A tyrosine flanked by histidines, with a pair of aspartates close by, marks this site on a Receptor L-domain-containing protein from Lentisphaerota. The binder is a helical miniprotein of 80 residues. Nothing here is measured: a model predicts every structure and every change in binding.

Target: MNKLKVSKNGKTNINISNKSLTVLEGCPQEVTGAFDCSGNSLTSLQGSPEKVGGGYNCFFNKLTSLEGSPETINGEFSCHNNQLTTLEGGPKVVVGTYSCSANNLTTLKGSPEKIGKDFYCHYNKLTSLNGCPTEVGGDFFCFENSIAFTEKEIRSICKVKGRVRVS

Starting binder: MRRFLRRLFKRRPKNLKSAAKEVRKDFRETSEEFELEESDLEDLLNEFKRFFHYTGGKDPEEFQKQYKELREEINEYLER

The two are predicted to dock like this:
């Protein structure tokens, strides 16, 4: 386990990014602040903390599965730039932004029902919006997929408080 | 607070370095006038991430470098 830092609000963050990791080992069961394992060669999140009180970054890995991720993320969840074909196994609650862009998703199955801020699913292989959240508190980016979705289509199934970007 | 953040990237930066530089400038100037909360700092990071995604996720190594530096500066502020 790498060095722990205590933030101004008393939360402990863990940053193990850019360590050439292929597996998560030695993580505590709970991280009261943010957890960042980005920029490694992880293929799964097995060994992840079970509870994370802040954001969770696992982007720029080789993930083919989100299994092992915490069920609730009280901040951002960023799994972009991986090799995911599904979001199943991932968090069910994300209070902040959920980014799954630049993967190989064909549907949105496994997405949380509600996302507190932005939802980014652009640069995937989506052929349907099946599994799409029903509420997004910020912007919804879904451009550059296998088919071009329309803003009307997205807003017909998801309450988006911000902008919808389809192109 | 959110008004000042919406000014970021009105003129789109040419690359990730320029985008990160704009975020750092806005962070420093704003933190001199206001006590920033964790949510304000997350909004700043979200604008930088939005830029990265808008450009198609190009240059992930530069993104990781700039993101790490921004996160470190934010953590230092929160720990003061």
């Amino acid at each position: 386990m790498n060095k722990l830092k205590v933030s101004k609000n008393g939360k402990t963050n863990i940053n193990i990014s850019n360590k050439s990791l292929t597996v998560l080992e030695g993580c505590p069961q709970e991280v009261t602040g943010a957890f960042d394992c980005s920029g490694n060669s992880l293929t799964s999140l097995q060994g992840s903390p079970e509870k994370v009180g802040g954001g969770y970054n696992c982007f720029f890995n080789k993930l083919t599965s989100l299994e092992g991720s915490p069920e609730t993320i009280n901040g951002e969840f960023s799994c972009h730039n991986n090799q995911l074909t599904t979001l199943e196994g991932g968090p069910k609650v994300v209070v902040g932004t959920y980014s799954c862009s630049a993967n190989n998703l064909t549907t949105l199955k496994g997405s949380p029902e509600k996302i507190g801020k932005d939802f980014y699913c652009h640069y995937n292989k989506l052929t349907s919006l099946n599994g799409c959240p029903t509420e997004v508190g910020g912007d919804f980016f879904c451009f550059e997929n296998s088919i071009a979705f329309t803003e009307k289509e997205i807003r017909s199934i998801c309450k988006v408080k911000g902008r919808v970007r389809v192109s | 607070m959110r008004r000042f953040l919406r000014r970021l990237f009105k003129r789109r930066p040419k690359n990730l370095k320029s985008a990160a530089k704009e975020v750092r400038k806005d962070f420093r100037e704003t933190s001199e006038e206001f006590e920033l909360e964790e949510s304000d700092l997350e909004d700043l990071l979200n604008e930088f991430k939005r830029f990265f995604h808008y450009t198609g996720g190009k240059d992930p190594e530069e993104f990781q470098k700039q993101y790490k530096e921004l996160r470190e500066e934010i953590n230092e502020y929160l720990e003061r």

Binder helices 2 and 3 lie against the target's loops. Substituted residues always belong to the binder, and the residues they contact to the target. Each variant is compared with the parent sequence, the best design so far.

The first variant is R6E+R50S+F52Q+F63L. Loop residue R6 has no steady contact, R50 on helix 2 forms salt bridges with D118 and D139, F52 rests on H80, and F63 on helix 3 meets F59. The predicted effect is negative. No reliable pose emerges, perhaps because charge pairing and aromatic packing are removed together.

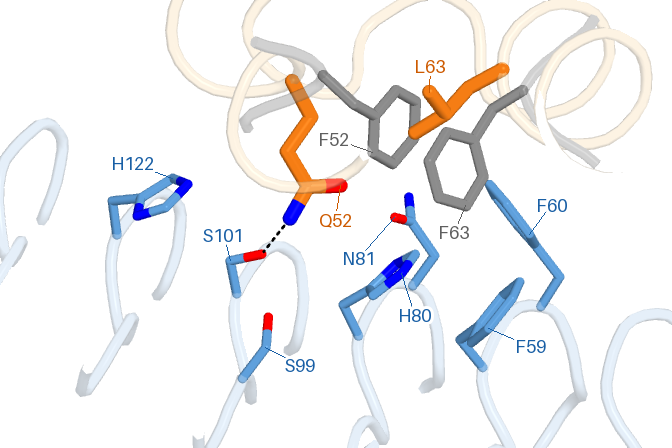
F52Q and F63L near target F59 and H80, with old side chains gray, new ones orange and target residues blue. Each close-up shows one of several predicted models, with close polar atoms joined by dashes; the discussion ignores those that don't recur across predictions.

In R6L+P60Y+L78F, only P60 on helix 3 starts with a steady partner, target F60. This is a poorer predicted binder. Its placement is uncertain; tyrosine may be too bulky for the proline's spot.

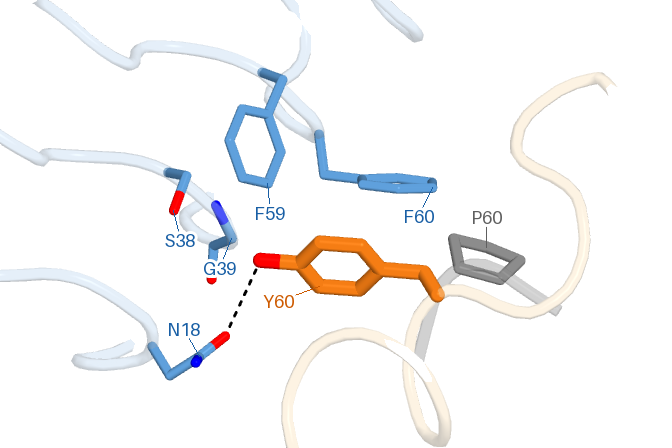
P60Y near target F59 and F60.

E38L+N46T+H53N alters helix 2. E38 and N46 graze N9 and E76, respectively, while H53 sits against H80, Y120 and H122 and hydrogen-bonds to S99, S101 and H122. The set is expected to reduce affinity. Without a dependable pose, the cause stays unassigned.

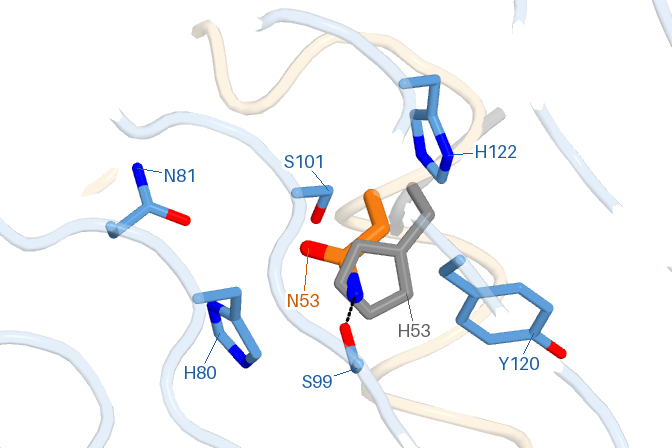
H53N near target H80, Y120 and H122.

Next is E38Q+F63S+E79G+R80K. E38 brushes N9, F63 lies on F59, E79 skims K5 and K8, and R80 sits near the like-charged K8. The combination is predicted to be harmful. The model cannot place it confidently, possibly because serine covers little of target F59.

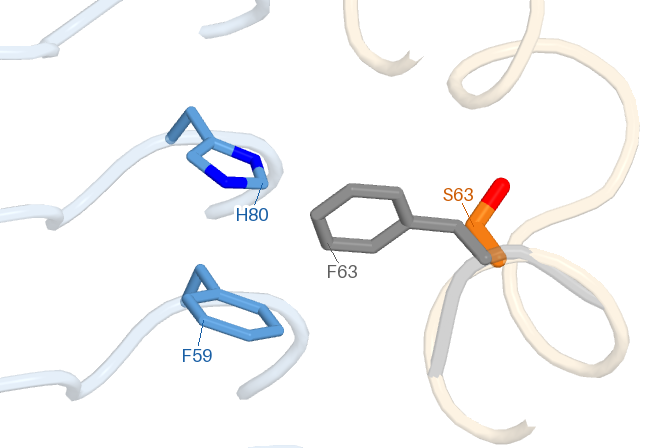
F63S near target F59 and H80, overlaid on the parent's pose.

E38N+R50G+F63V+R71K replaces the R50 salt bridges, the F63 ring on F59, and light contacts from E38 to N9 and R71 to N57. The predicted effect is negative, with no settled pose. Glycine cannot pair with the aspartates and may also loosen helix 2.

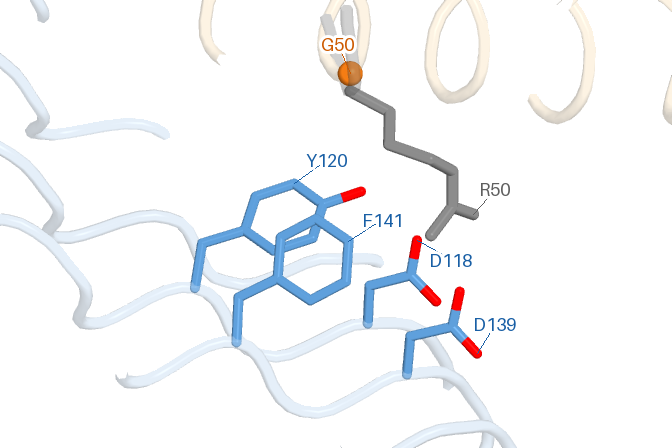
R50G near target D118 and D139, overlaid on the parent's pose.

In E35Y+N46L+Y54W, loop residue E35 starts paired with K8, N46 grazes E76, and Y54 on helix 2 leans on F141 and R165. The set is predicted to be harmless, though no better, so the parent stays. Y35 packs against K8, L46 makes only glancing contacts, and W54 adds R163 and a backbone hydrogen bond to R165. The extra packing may merely offset the lost salt bridge.

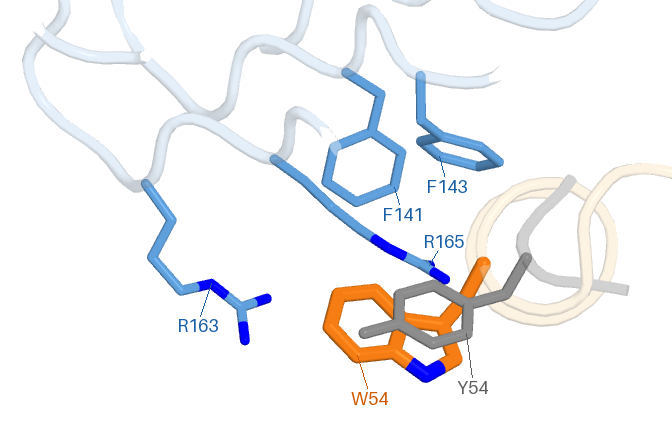
Y54W near target F141, R163 and R165.

Y54R alone replaces the ring lying on F141 and R165. It is expected to enhance affinity greatly and becomes the parent sequence. The pose shifts: R54 forms salt bridges with D118 and D139, keeps F141 and makes a backbone hydrogen bond to R165, while binder R50 now pairs with E76. Satisfying both acidic spots probably outweighs the nearby positive charge of target R163.

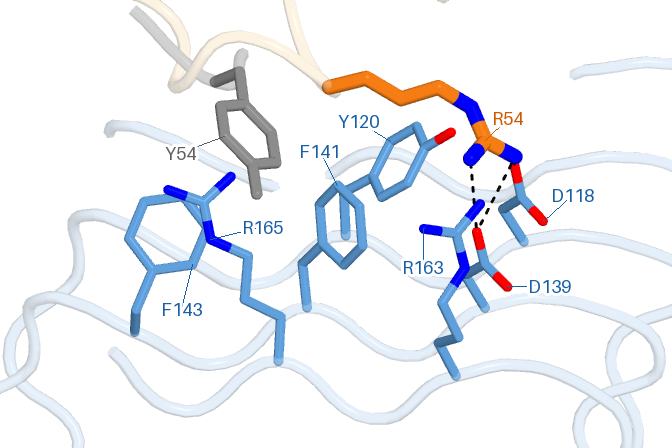
Y54R near target D118, D139 and F141.

R50E+F63M+K68N changes the partners of E76, the F59/F60 pair and N18, respectively. This is a much poorer predicted binder. No trustworthy pose remains, and repulsion between binder E50 and target E76 is a plausible contributor.

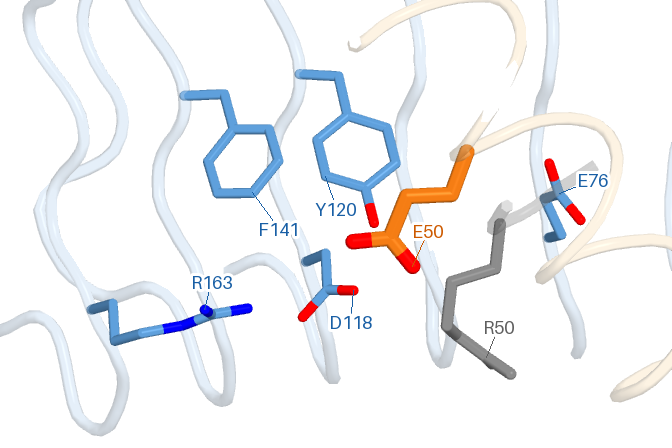
R50E near target E76 and D118.

R54L+P60L+E79D replaces the arginine at D118 and D139, the proline on F60, and a glutamate with no steady partner. The predicted effect is strongly negative. The pose is unresolved; leucine cannot answer the aspartates' charge, which likely matters.

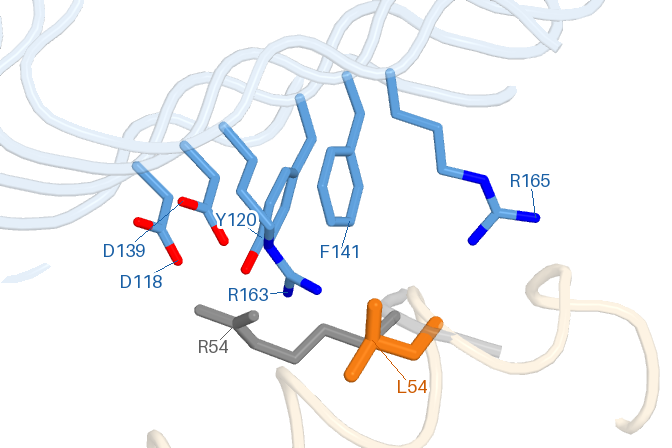
R54L near target D118, D139 and F141.

In E42D+P60K+E79L, E42 on helix 2 starts against A34, P60 against F60, and E79 free. Affinity is expected to fall sharply. D42 loses its contact, K60 still meets F60, and L79 reaches K5. Despite some gains elsewhere, binder K49, K68 and R71 lose packing on F59, N18 and D36, suggesting that the helices sit less well.

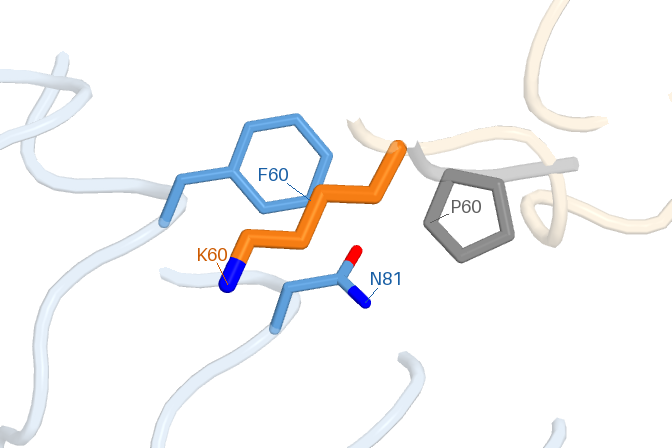
P60K near target F60 and N81.

K49W+H53N+G57L+Q64K follows. K49 on helix 2 pairs with E76, hydrogen-bonds to N57 and S78, and touches F59. H53 sits among H80, S99, Y120 and H122, loop residue G57 has no steady contact, and Q64 rests on F60. The variant is a better predicted binder, and all four substitutions carry forward. W49 spreads across F59, E76, S78, T97 and S99 while still bonding to N57. N53 hydrogen-bonds to H80, S99 and H122, L57 covers S101, H122 and Y123, and K64 stays on F60. Added burial may explain the gain, though no substitution is isolated. H53N has now appeared with both outcomes, so its companions or background evidently matter.

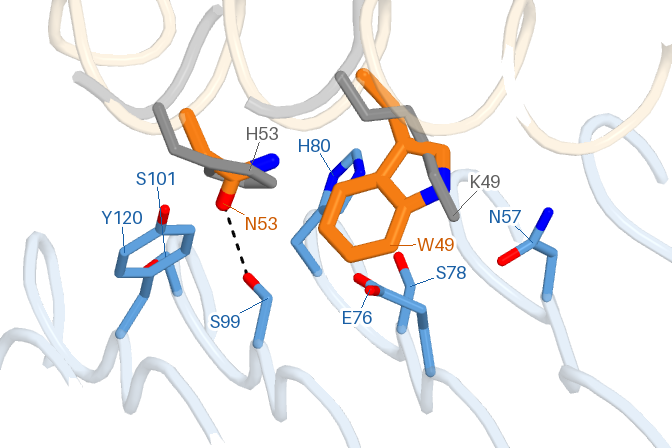
K49W and H53N near target E76, S78, H80 and S99.

E37Q+R54K+K68L changes a free loop residue, the arginine spanning D118, D139 and Y120, and the lysine on N18. It is predicted to be very harmful, and no convincing pose forms. Lysine keeps the charge but may lack the reach and hydrogen bonding of arginine's flat guanidinium group.

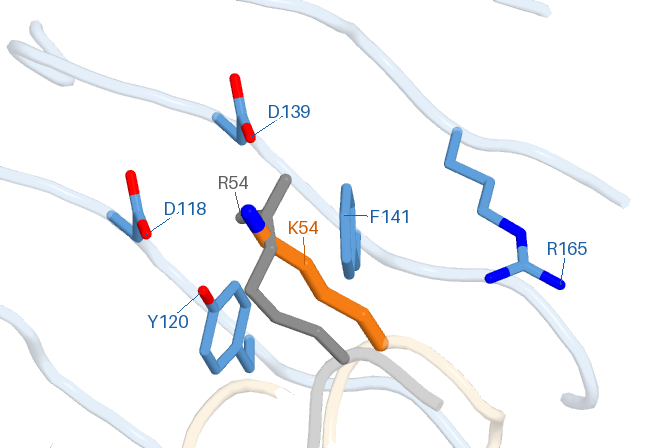
R54K near target D118, Y120 and D139.

W49S+N53H+N75Q alters the tryptophan over F59 and E76, the asparagine at H80 and S99, and a helix 3 residue grazing N15. The predicted effect is strongly negative. The pose moves and S49 holds no steady contact, although H53 is well engaged and Q75 reaches K5 and N13. Binder R50 also loses its E76 salt bridge. The missing tryptophan seems the likeliest cause.

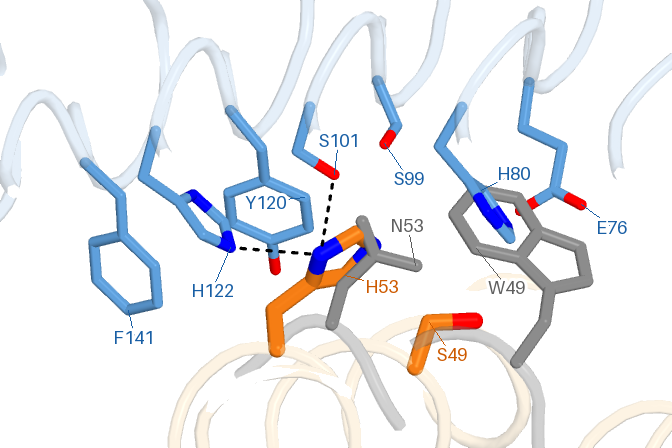
N53H and W49S near target E76, H80 and H122.

In F9E+N75D+L78E, loop residue F9 and helix 3 residue L78 have no steady partners, and N75 skims N15. The set is expected to enhance affinity and becomes the parent sequence. D75 hydrogen-bonds to N15, E78 lightly meets K5 and N13, and E9 stays free. Added negative charge may suit this lysine-rich end of the target, but the contacts explain the gain only partly.

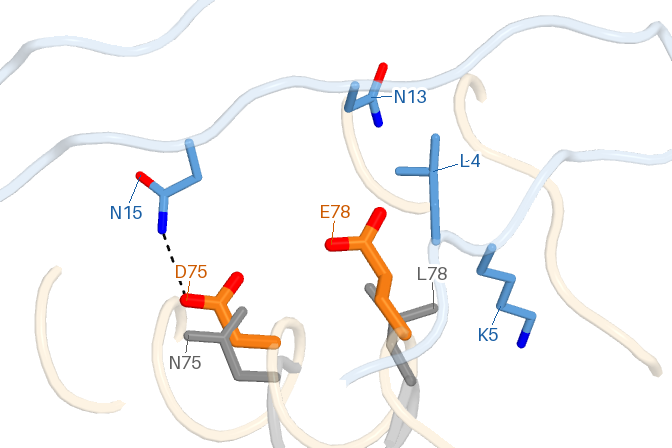
L78E and N75D near target K5, N13 and N15.

S39A+W49R+L57G replaces a free serine on helix 2, the tryptophan over F59 and T97, and the leucine on S101, A102, H122 and Y123. The result is a far poorer predicted binder. R49 pairs with E76 and hydrogen-bonds to S78, but G57 only brushes Y123 and binder R50 loses packing. A salt bridge apparently cannot repay the loss of both hydrophobic side chains.

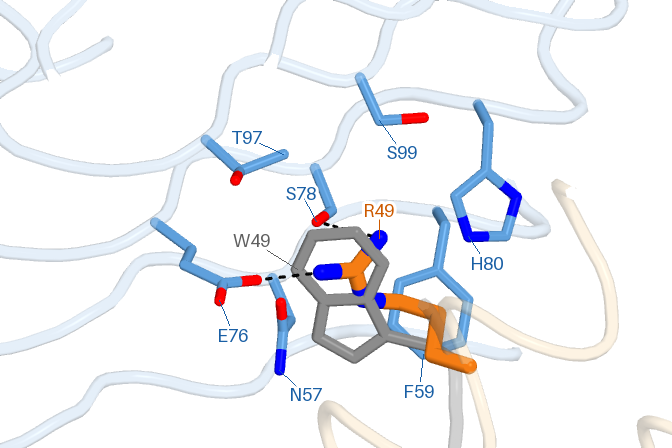
W49R near target F59, E76 and S78.

In E37R+E47D+W49Q+N53H, E37 grazes N9, E47 is free, W49 covers the F59 patch, and N53 bonds to H80, S99, S101 and H122. This is expected to reduce affinity. R37 and D47 make no steady contact, and H53 keeps the serine bonds. Q49 retains F59 and bonds to S78 and H80 but gives up N57, E76 and T97, again suggesting that broad coverage matters.

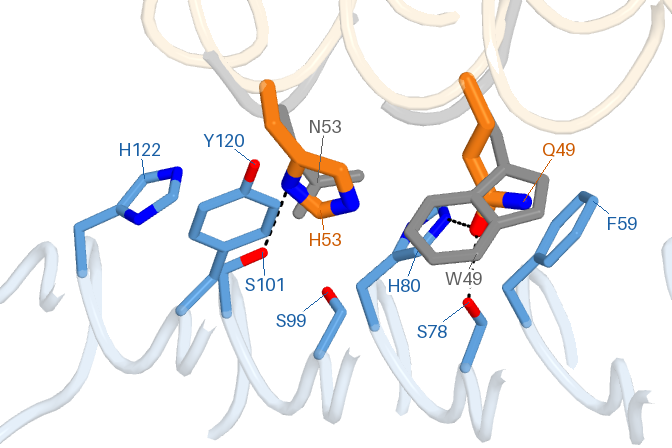
N53H and W49Q near target F59, S78 and H80.

E42Y+N46P+W49S+Y77F changes E42, which touches A34 and bonds to the G55 backbone, and W49 on the F59 patch. N46 only skims N57 and E76, and Y77 skims K5. The combination is predicted to be very harmful. The new side chains make faint contact at most, and binder E38 loses K11 and N13. Proline probably disrupts helix 2, compounding the lost packing.

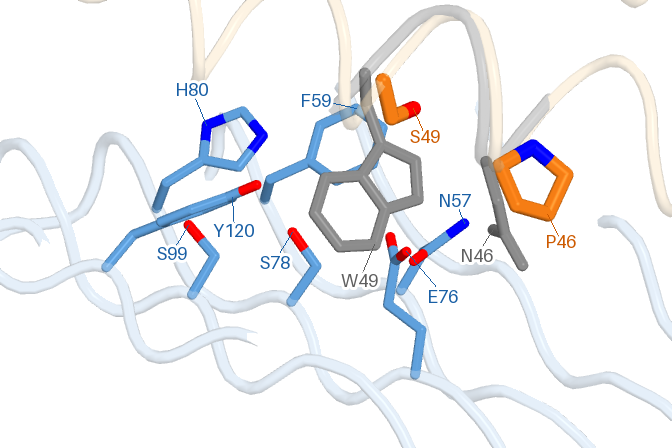
W49S and N46P near target N57, F59 and E76.

The best design carries F9E+K49W+H53N+Y54R+G57L+Q64K+N75D+L78E. It is a far better predicted binder than the start, with a confidently modelled interface.

Final binder: MRRFLRRLEKRRPKNLKSAAKEVRKDFRETSEEFELEESDLEDLLNEFWRFFNRTGLKDPEEFKKQYKELREEIDEYEER

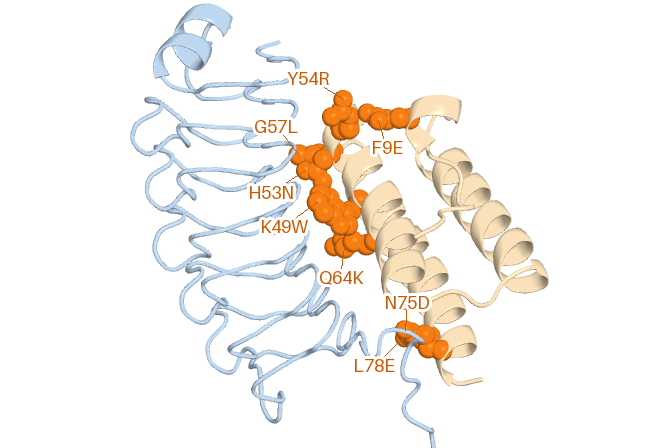
The final complex, with the target pale blue, the binder pale orange and changed side chains as orange spheres.

The predictions favor arginine at binder position 54, facing target D118, D139, Y120 and F141; this is the only gain traced to a single substitution. They also favor tryptophan at 49 over the F59 patch, arginine at 50 beside E76, and leucine at 57 against H122 and Y123. At 53, asparagine and histidine both hydrogen-bond to the target's serines, and neither is isolated as superior. Binder F52, P60 and F63 supply nonpolar packing on the target's H80, F60 and F59, while E38, E42, Y67, R71 and D75 add polar contacts.

On the evidence of combined substitutions, the predictions favor avoiding lysine or leucine at 54, smaller or charged replacements for W49, loss of the positive charge at 50, replacement of P60 or F63, and proline within helix 2.